# Reshaping a nanobody against an ABM domain protein

The target is an ABM domain-containing protein from Verrucomicrobiota.

Target sequence: MSQPAVSIHPYFKVHPGKLEAARALLPKFVEKTTSEPGCVFYEFTIHGDVVFCREAYTNAEGALAHLQNVGDILAEMLKLSDLIRLELHGPEQELEKLQGPLADLKPEWFVYETGLRK

Starting nanobody, numbered sequentially: QVQLVESGGGLVQAGGSLRLSCAASERSFGLYAMGWFRQAPGKEREFVAAISGSGSSTDYADSVKGRFTISRDNNKNTISLQMNSLKPEDTAVYYCAAVLFNLGTRSAESVQHWGQGTQVTVSS

Predicted complex (target, then binder):
Amino acid sequence: MSQPAVSIHPYFKVHPGKLEAARALLPKFVEKTTSEPGCVFYEFTIHGDVVFCREAYTNAEGALAHLQNVGDILAEMLKLSDLIRLELHGPEQELEKLQGPLADLKPEWFVYETGLRK
Amino acid sequence: QVQLVESGGGLVQAGGSLRLSCAASERSFGLYAMGWFRQAPGKEREFVAAISGSGSSTDYADSVKGRFTISRDNNKNTISLQMNSLKPEDTAVYYCAAVLFNLGTRSAESVQHWGQGTQVTVSS
């Protein structure tokens, strides 16, 4: 009986002329994330000049480990884009563990209400 | 929140060495580039050195290049500043600094969290 995942949803608005450089970072994010036992899925999608990530972790600890693991690549990405929105979704008790560590990122918090997991 | 505590300041003769340390309290330590700034009496706080979250990239003010070395230990959530060949001009309060994602590490305005400061005095 697994609990609902903790998911992260970043929206990177890529600076004019920087889309190809930003796209080149995405495989590096994926490669770095492959070793994380707490990662459930990790998928980039693109809409125009906005790069988005669908990413989920088993718990708050997995989410934090991911952000630490990819921090240098995140720094490179943020030289090429602005983080215009960040959402954190998950069970209340897991999100509470993240409020301190992630406060500087100013995320929008979405507390789990109900859902279906197969 | 990241809380930063410096240690290792003191009095040292010119030509001597000193090692500053800074301990961070948060598990999100790798999200921050870390650095050192310093402030002499009557002067503005100035950049000294910075190190990226992984430790793979470093940056130094011209006045300290070749004399100071910044390092970090992410297992212990600490950074250090090894200061060699100290000069009276290095006398200042040294502040540990955290900058989210290495964005603007040379600018005091970009710093999200400061330590309390530790005094370094270099006697001639």
């Amino acid at each position: 009986m697994s609990q609902p995942a903790v998911s992260i949803h970043p929206y990177f608005k890529v600076h004019p002329g920087k889309l190809e450089a930003a796209r080149a970072l995405l495989p590096k994010f994926v490669e770095k994330t492959t070793s994380e036992p707490g990662c459930v899925f990790y998928e980039f999608t693109i809409h125009g000049d906005v790069v988005f990530c669908r990413e989920a972790y088993t718990n708050a600890e997995g989410a934090l480990a991911h952000l630490q693991n990819v921090g240098d690549i995140l720094a490179e990405m943020l030289k090429l884009s602005d983080l215009i929105r960040l959402e954190l979704h998950g069970p209340e008790q897991e999100l509470e563990k993240l409020q301190g560590p992630l406060a500087d990122l100013k995320p929008e918090w979405f507390v789990y209400e109900t859902g279906l997991r197969k | 929140q990241v809380q930063l505590v410096e240690s290792g300041g003191g009095l040292v003769q010119a030509g001597g060495s000193l090692r500053l340390s800074c301990a961070a309290s948060e598990r999100s330590f790798g999200l921050y580039a870390m650095g050192w700034f310093r402030q002499a009496p009557g002067k503005e706080r100035e950049f000294v050195a910075a190190i990226s979250g992984s430790g793979s990239s470093t940056d130094y003010a011209d006045s300290v290049k070749g004399r100071f070395t910044i390092s970090r230990d992410n297992n212990k959530n600490t950074i250090s500043l090894q200061m060699n060949s100290l000069k009276p001009e290095d006398t200042a309060v040294y502040y540990c600094a955290a900058v989210l994602f290495n964005l603007g590490t040379r600018s005091a305005e970009s710093v999200q969290h400061w330590g309390q400061g530790t005094q370094v005095t270099v006697s001639s």

All structures and outcomes here are computed, not measured, and come from comparing predicted interfaces.

## 1. S28A/L100I

In the binder, Ser28 of CDR1 rests against target Pro101, and Leu100 of CDR3 against target Asp104 and Leu105. With both replaced, the candidate is predicted to bind better and becomes the parent sequence.

Ala28 only grazes the target, Ile100 keeps both partners, and binder His113 now presses against Asp104. Isoleucine branches closer to the backbone and may seat the loop better, though this pairing cannot separate the two effects.

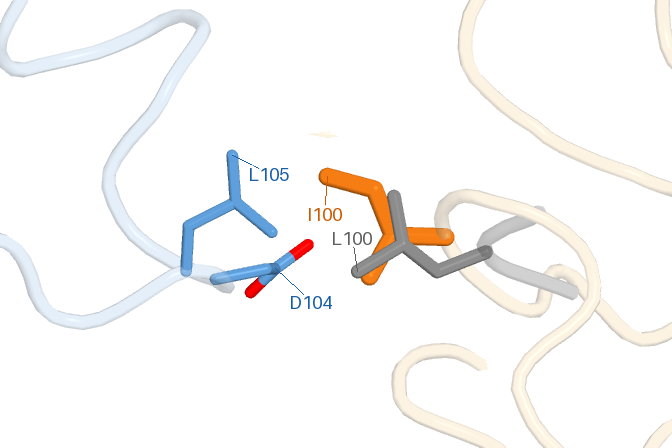
L100I beside target Asp104 and Leu105, with the old side chain gray, the new one orange and target residues blue. Throughout, dashed lines are the polar contacts of just the one model drawn; the text counts only contacts that most of the models share.

## 2. S54R/F101M

Binder Ser54, in CDR2, hydrogen-bonds to target Asp72, while Phe101, in CDR3, lies against target Leu74, Leu78 and Leu105. Replacing them is predicted to weaken binding greatly, so the parent sequence stays.

The candidate cannot be placed reliably on the target. Arginine might seem a natural partner for aspartate, but it may be too long here; methionine's share is unknown.

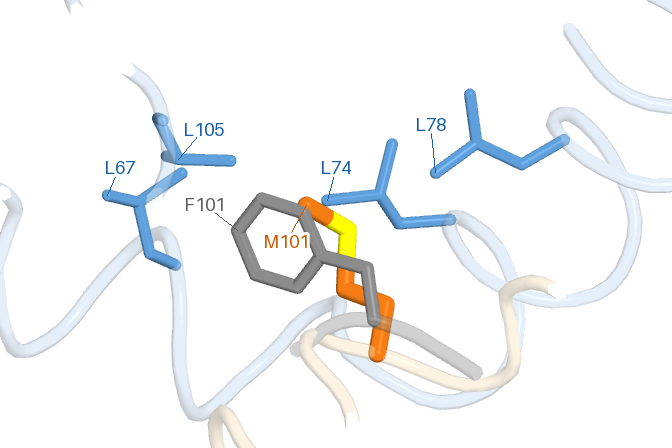
F101M laid onto the earlier pose, among target Leu67, Leu74, Leu78 and Leu105.

## 3. A28V/L31V

In CDR1, Ala28 brushes target Gln68 and Pro101, and Leu31 sits against target Leu67 and Gln68. The double valine candidate comes out behind in the prediction and is dropped.

Its position on the target is uncertain. Valine may be too short to do Leu31's job, or awkward at position 28.

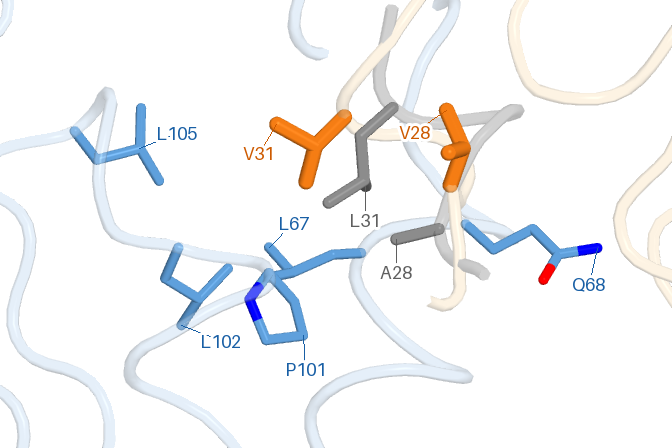
L31V and A28V near target Leu67, Gln68 and Pro101.

## 4. L31V/S52E

Binder Leu31 contacts target Leu67 and Gln68, while Ser52, in CDR2, just reaches target Asp72. This candidate is predicted to bind far worse, and neither replacement is kept.

Again no dependable arrangement emerges. Glutamate could repel Asp72, compounding any packing lost by shortening residue 31.

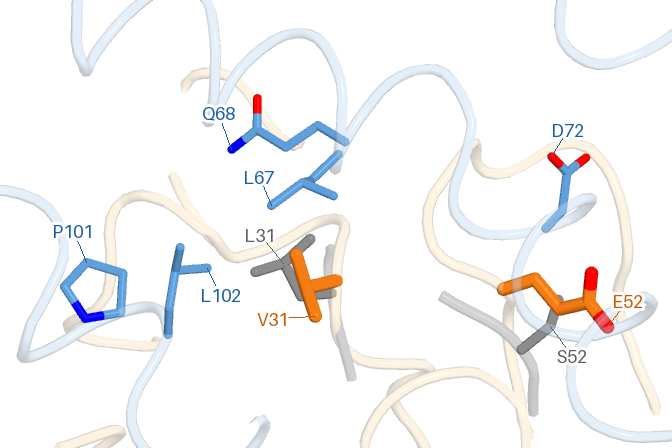
L31V and S52E with target Leu67, Gln68 and Asp72.

## 5. F101V/Q112N

Two CDR3 side chains shrink: Phe101, which touches target Leu74, Leu78 and Leu105, and Gln112, which touches target Asp104. The candidate comes out ahead in the prediction and is the new parent sequence.

Val101 meets target Leu74, Ala75 and Leu78, and Asn112 stays against Asp104. In CDR1, the Gly30 backbone gains a hydrogen bond to target Gln68 as Leu31 loses its contact there. The leucine-rich patch apparently does not require an aromatic ring.

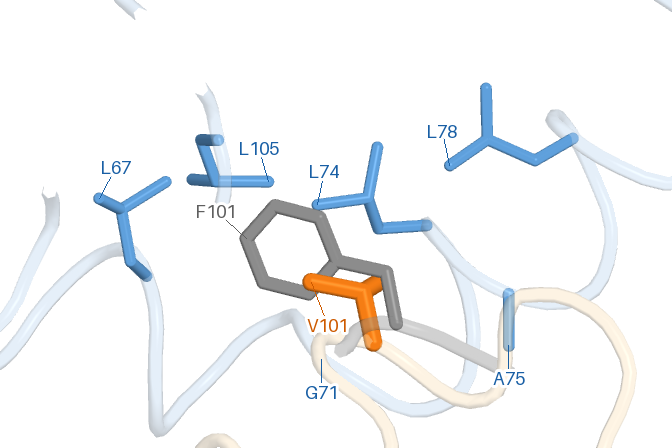
F101V among target Leu74, Ala75, Leu78 and Leu105.

## 6. R27Q/V101L/N102Y/T105E

Arg27, in CDR1, hydrogen-bonds to the backbone of target Lys97. In CDR3, Val101 touches target Leu74, Ala75 and Leu78, Asn102 skims Ala75, and Thr105 has no lasting partner. Together, the replacements are predicted to strengthen binding, and all are carried forward.

Leu101 spans target Leu74, Leu78 and Leu105, while Tyr102 lies on target Ala75 and Lys79. Binder Leu31 regains target Gln68, and the Gly30 bond disappears. Since Gln27 and Glu105 make no persistent contact, fuller coverage of the nonpolar helix surface by residues 101 and 102 is a plausible, unproven explanation.

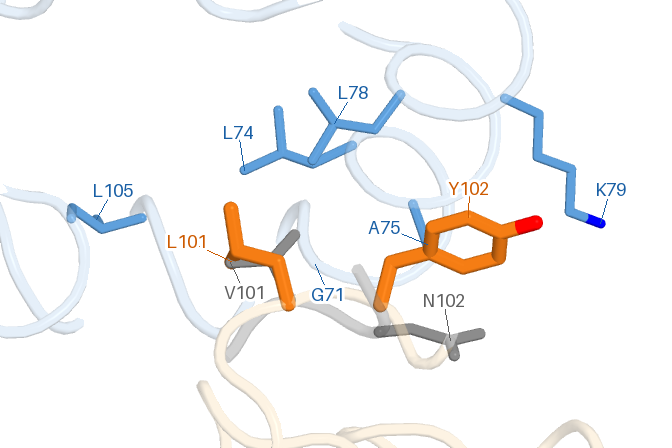
V101L and N102Y against target Leu74, Ala75, Leu78, Lys79 and Leu105.

## 7. G30D

Gly30, in CDR1, makes only glancing contact with target Gln68. With aspartate there, the nanobody is predicted to bind better, and the replacement joins the parent sequence.

Asp30 both rests against Gln68 and hydrogen-bonds to it. A carboxylate readily accepts a bond from a glutamine amide, so the gain probably comes from engaging a residue that glycine could hardly reach.

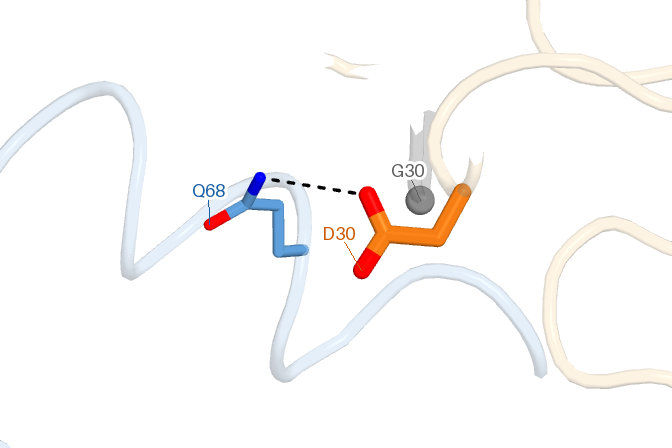
G30D beside target Gln68.

## 8. I100M/Y102M

Binder Ile100 contacts target Asp104 and Leu105, and Tyr102 by now covers target Ala75, Leu78 and Lys79. Two methionines are predicted to weaken binding and are discarded.

Met100 adds target Leu102 to its partners, but Met102 scarcely reaches Ala75, and binder Leu101 loses Leu78. A flexible chain seems a poor substitute for tyrosine's broad ring, although Met100 may also carry a cost.

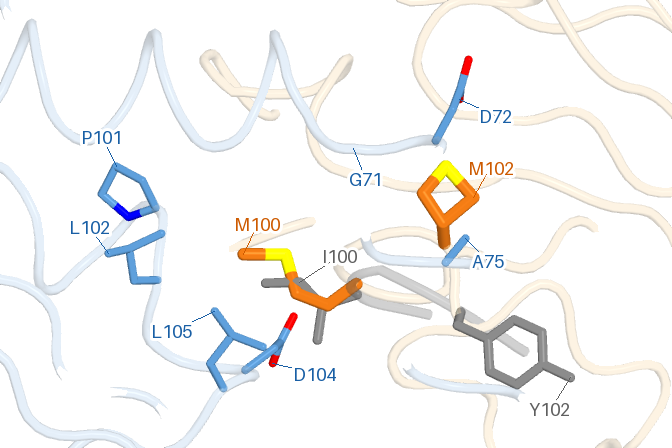
I100M and Y102M with target Ala75, Leu102, Asp104 and Leu105.

## 9. D30F/N112Q

Binder Asp30 touches and hydrogen-bonds to target Gln68, while Asn112 leans on target Asp104. The prediction puts this candidate ahead, making it the parent sequence.

Phe30 gives up the hydrogen bond but still lies against Gln68. The restored Gln112 keeps the Asp104 contact and bonds to that residue's backbone. Glutamine's extra reach, the ring's larger surface, or both may outweigh the lost bond.

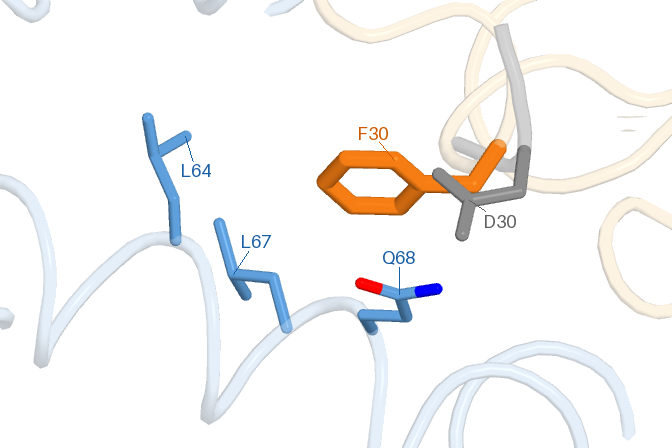
D30F near target Leu64, Leu67 and Gln68.

## 10. S54R/I100L

Binder Ser54 bonds to target Asp72, and Ile100 sits on target Asp104 and Leu105. This candidate falls far behind in the prediction, leaving the parent sequence unchanged.

There is no trustworthy placement from which to read contacts. Both candidates carrying Arg54 share this problem, which casts suspicion on arginine without clearing Leu100.

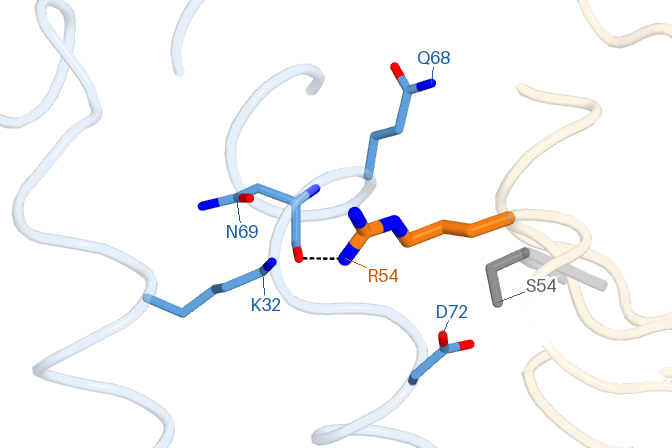
S54R near target Lys32, Gln68, Asn69 and Asp72.

## 11. E26I/S54Y

Glu26, in CDR1, lightly touches target Pro101, and binder Ser54 has its bond to target Asp72. The candidate is predicted to bind worse and is set aside.

Ile26 has no stable partner. Tyr54 lies against target Gln68 and Asp72 and bonds to the Gln68 backbone, while binder Gln27 and Phe30 pick up target Pro101 and Leu67, respectively. These additions may not repay the loss of serine's bond to Asp72.

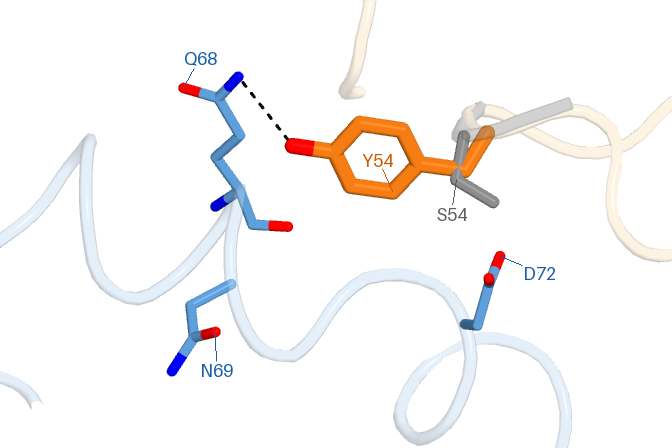
S54Y beside target Gln68, Asn69 and Asp72.

## 12. I100L

Binder Ile100, against target Asp104 and Leu105, returns to leucine. This lone replacement is predicted to weaken binding sharply, so isoleucine stays.

Leu100 touches the same residues, but binder Gln112 loses both its packing and its backbone bond at Asp104. Binder Phe30 also takes over target Leu67 from Leu31. Branching at position 100 thus appears to govern how other residues sit, which supports a role for isoleucine in the first candidate.

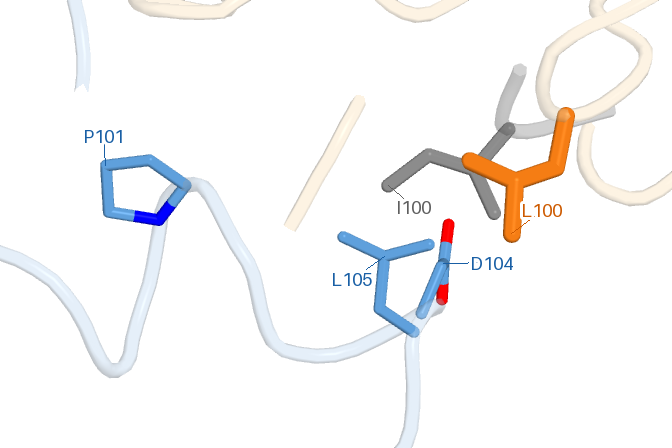
I100L with target Pro101, Asp104 and Leu105.

## 13. I100L/Q112D

Binder Ile100 meets target Asp104 and Leu105, while Gln112 rests on Asp104 and bonds to its backbone. The candidate is predicted to bind much worse and is not retained.

Leu100 keeps its partners, but Asp112 disengages, perhaps repelled by Asp104. Binder Leu101 loses target Leu105, His113 loses its packing against Asp104, and Phe30 again replaces Leu31 at target Leu67. Because I100L alone is so costly, aspartate's contribution is unclear.

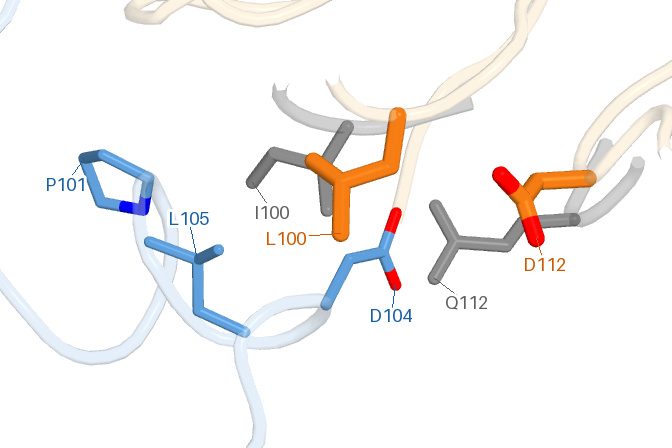
I100L and Q112D near target Pro101, Asp104 and Leu105.

## 14. F30P/S54V

Binder Phe30 lies against target Gln68, and Ser54 bonds to target Asp72. This pair comes out far behind in the prediction, and the parent sequence stands.

Pro30 still contacts Gln68, now joined by binder Leu31, but Val54 merely brushes Gln68 and Asp72. Valine has no hydroxyl to offer the carboxylate, a likely penalty, and proline may also constrain CDR1.

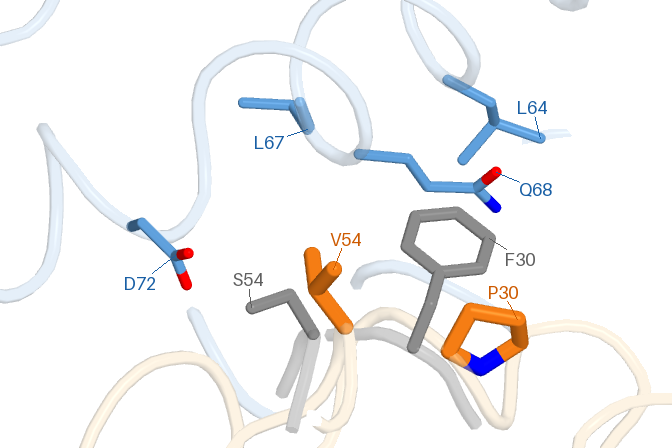
F30P and S54V with target Leu64, Leu67, Gln68 and Asp72.

## 15. Q112K

Binder Gln112 contacts target Asp104 and hydrogen-bonds to its backbone. Lysine is predicted to weaken binding, so glutamine remains.

Although Asp104 might suggest a salt bridge, Lys112 ends up near target Lys106. Repulsion between these positive charges and the loss of glutamine's contacts probably outweigh a new contact between binder Phe30 and target Leu67.

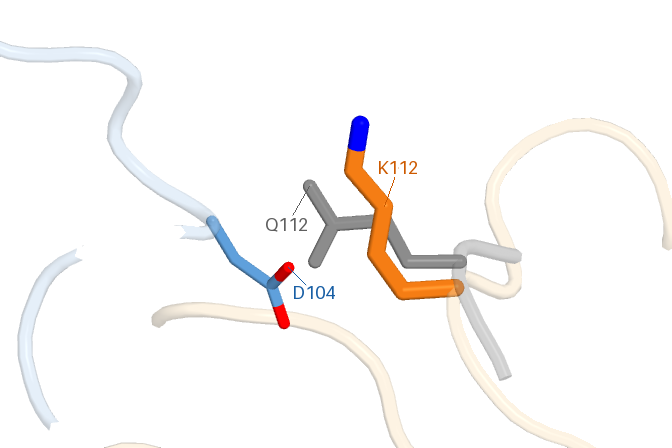
Q112K beside target Asp104.

## What this target wants from a binder

Candidate 9 is the best overall and is predicted to bind far better than the starting nanobody. It carries R27Q/S28A/G30F/L100I/F101L/N102Y/T105E.

Final sequence: QVQLVESGGGLVQAGGSLRLSCAASEQAFFLYAMGWFRQAPGKEREFVAAISGSGSSTDYADSVKGRFTISRDNNKNTISLQMNSLKPEDTAVYYCAAVILYLGERSAESVQHWGQGTQVTVSS

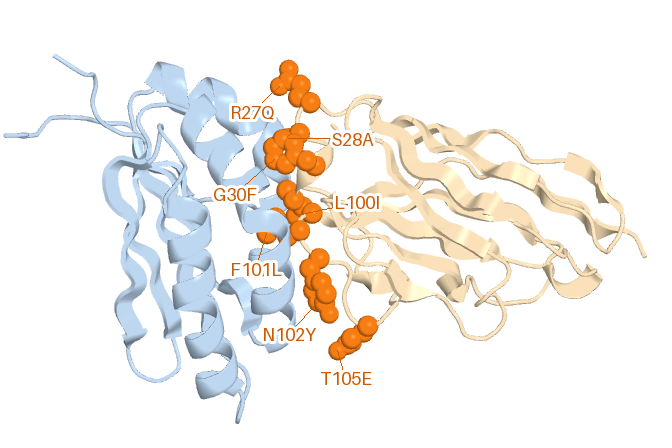
The final complex, with the target pale blue, the binder pale orange and side chains that differ from the start as orange spheres.

The predictions favor a CDR3 that covers the target's nonpolar helical surface. Binder Leu101 spans target Leu74, Leu78 and Leu105, and the ring of Tyr102 covers target Ala75, Leu78 and Lys79, though neither replacement is tested alone. The evidence is more direct for isoleucine at binder position 100 and neutral glutamine at 112, which surround target Asp104 together with hydrogen bonds from binder Tyr32 and His113.

In CDR1, the predictions favor Leu31 against target Leu67 and a side chain at position 30, such as aspartate or phenylalanine, that engages target Gln68. In CDR2, the favored designs keep the small hydrogen-bond donors Ser54 and Ser56 facing target Asp72.

The clearest replacements to avoid are I100L and Q112K. Candidates with valine at binder position 31, an acid at 52 or 112, methionine at 100 to 102, or arginine, tyrosine or valine at 54 are also predicted to bind worse, although each carries more than one replacement.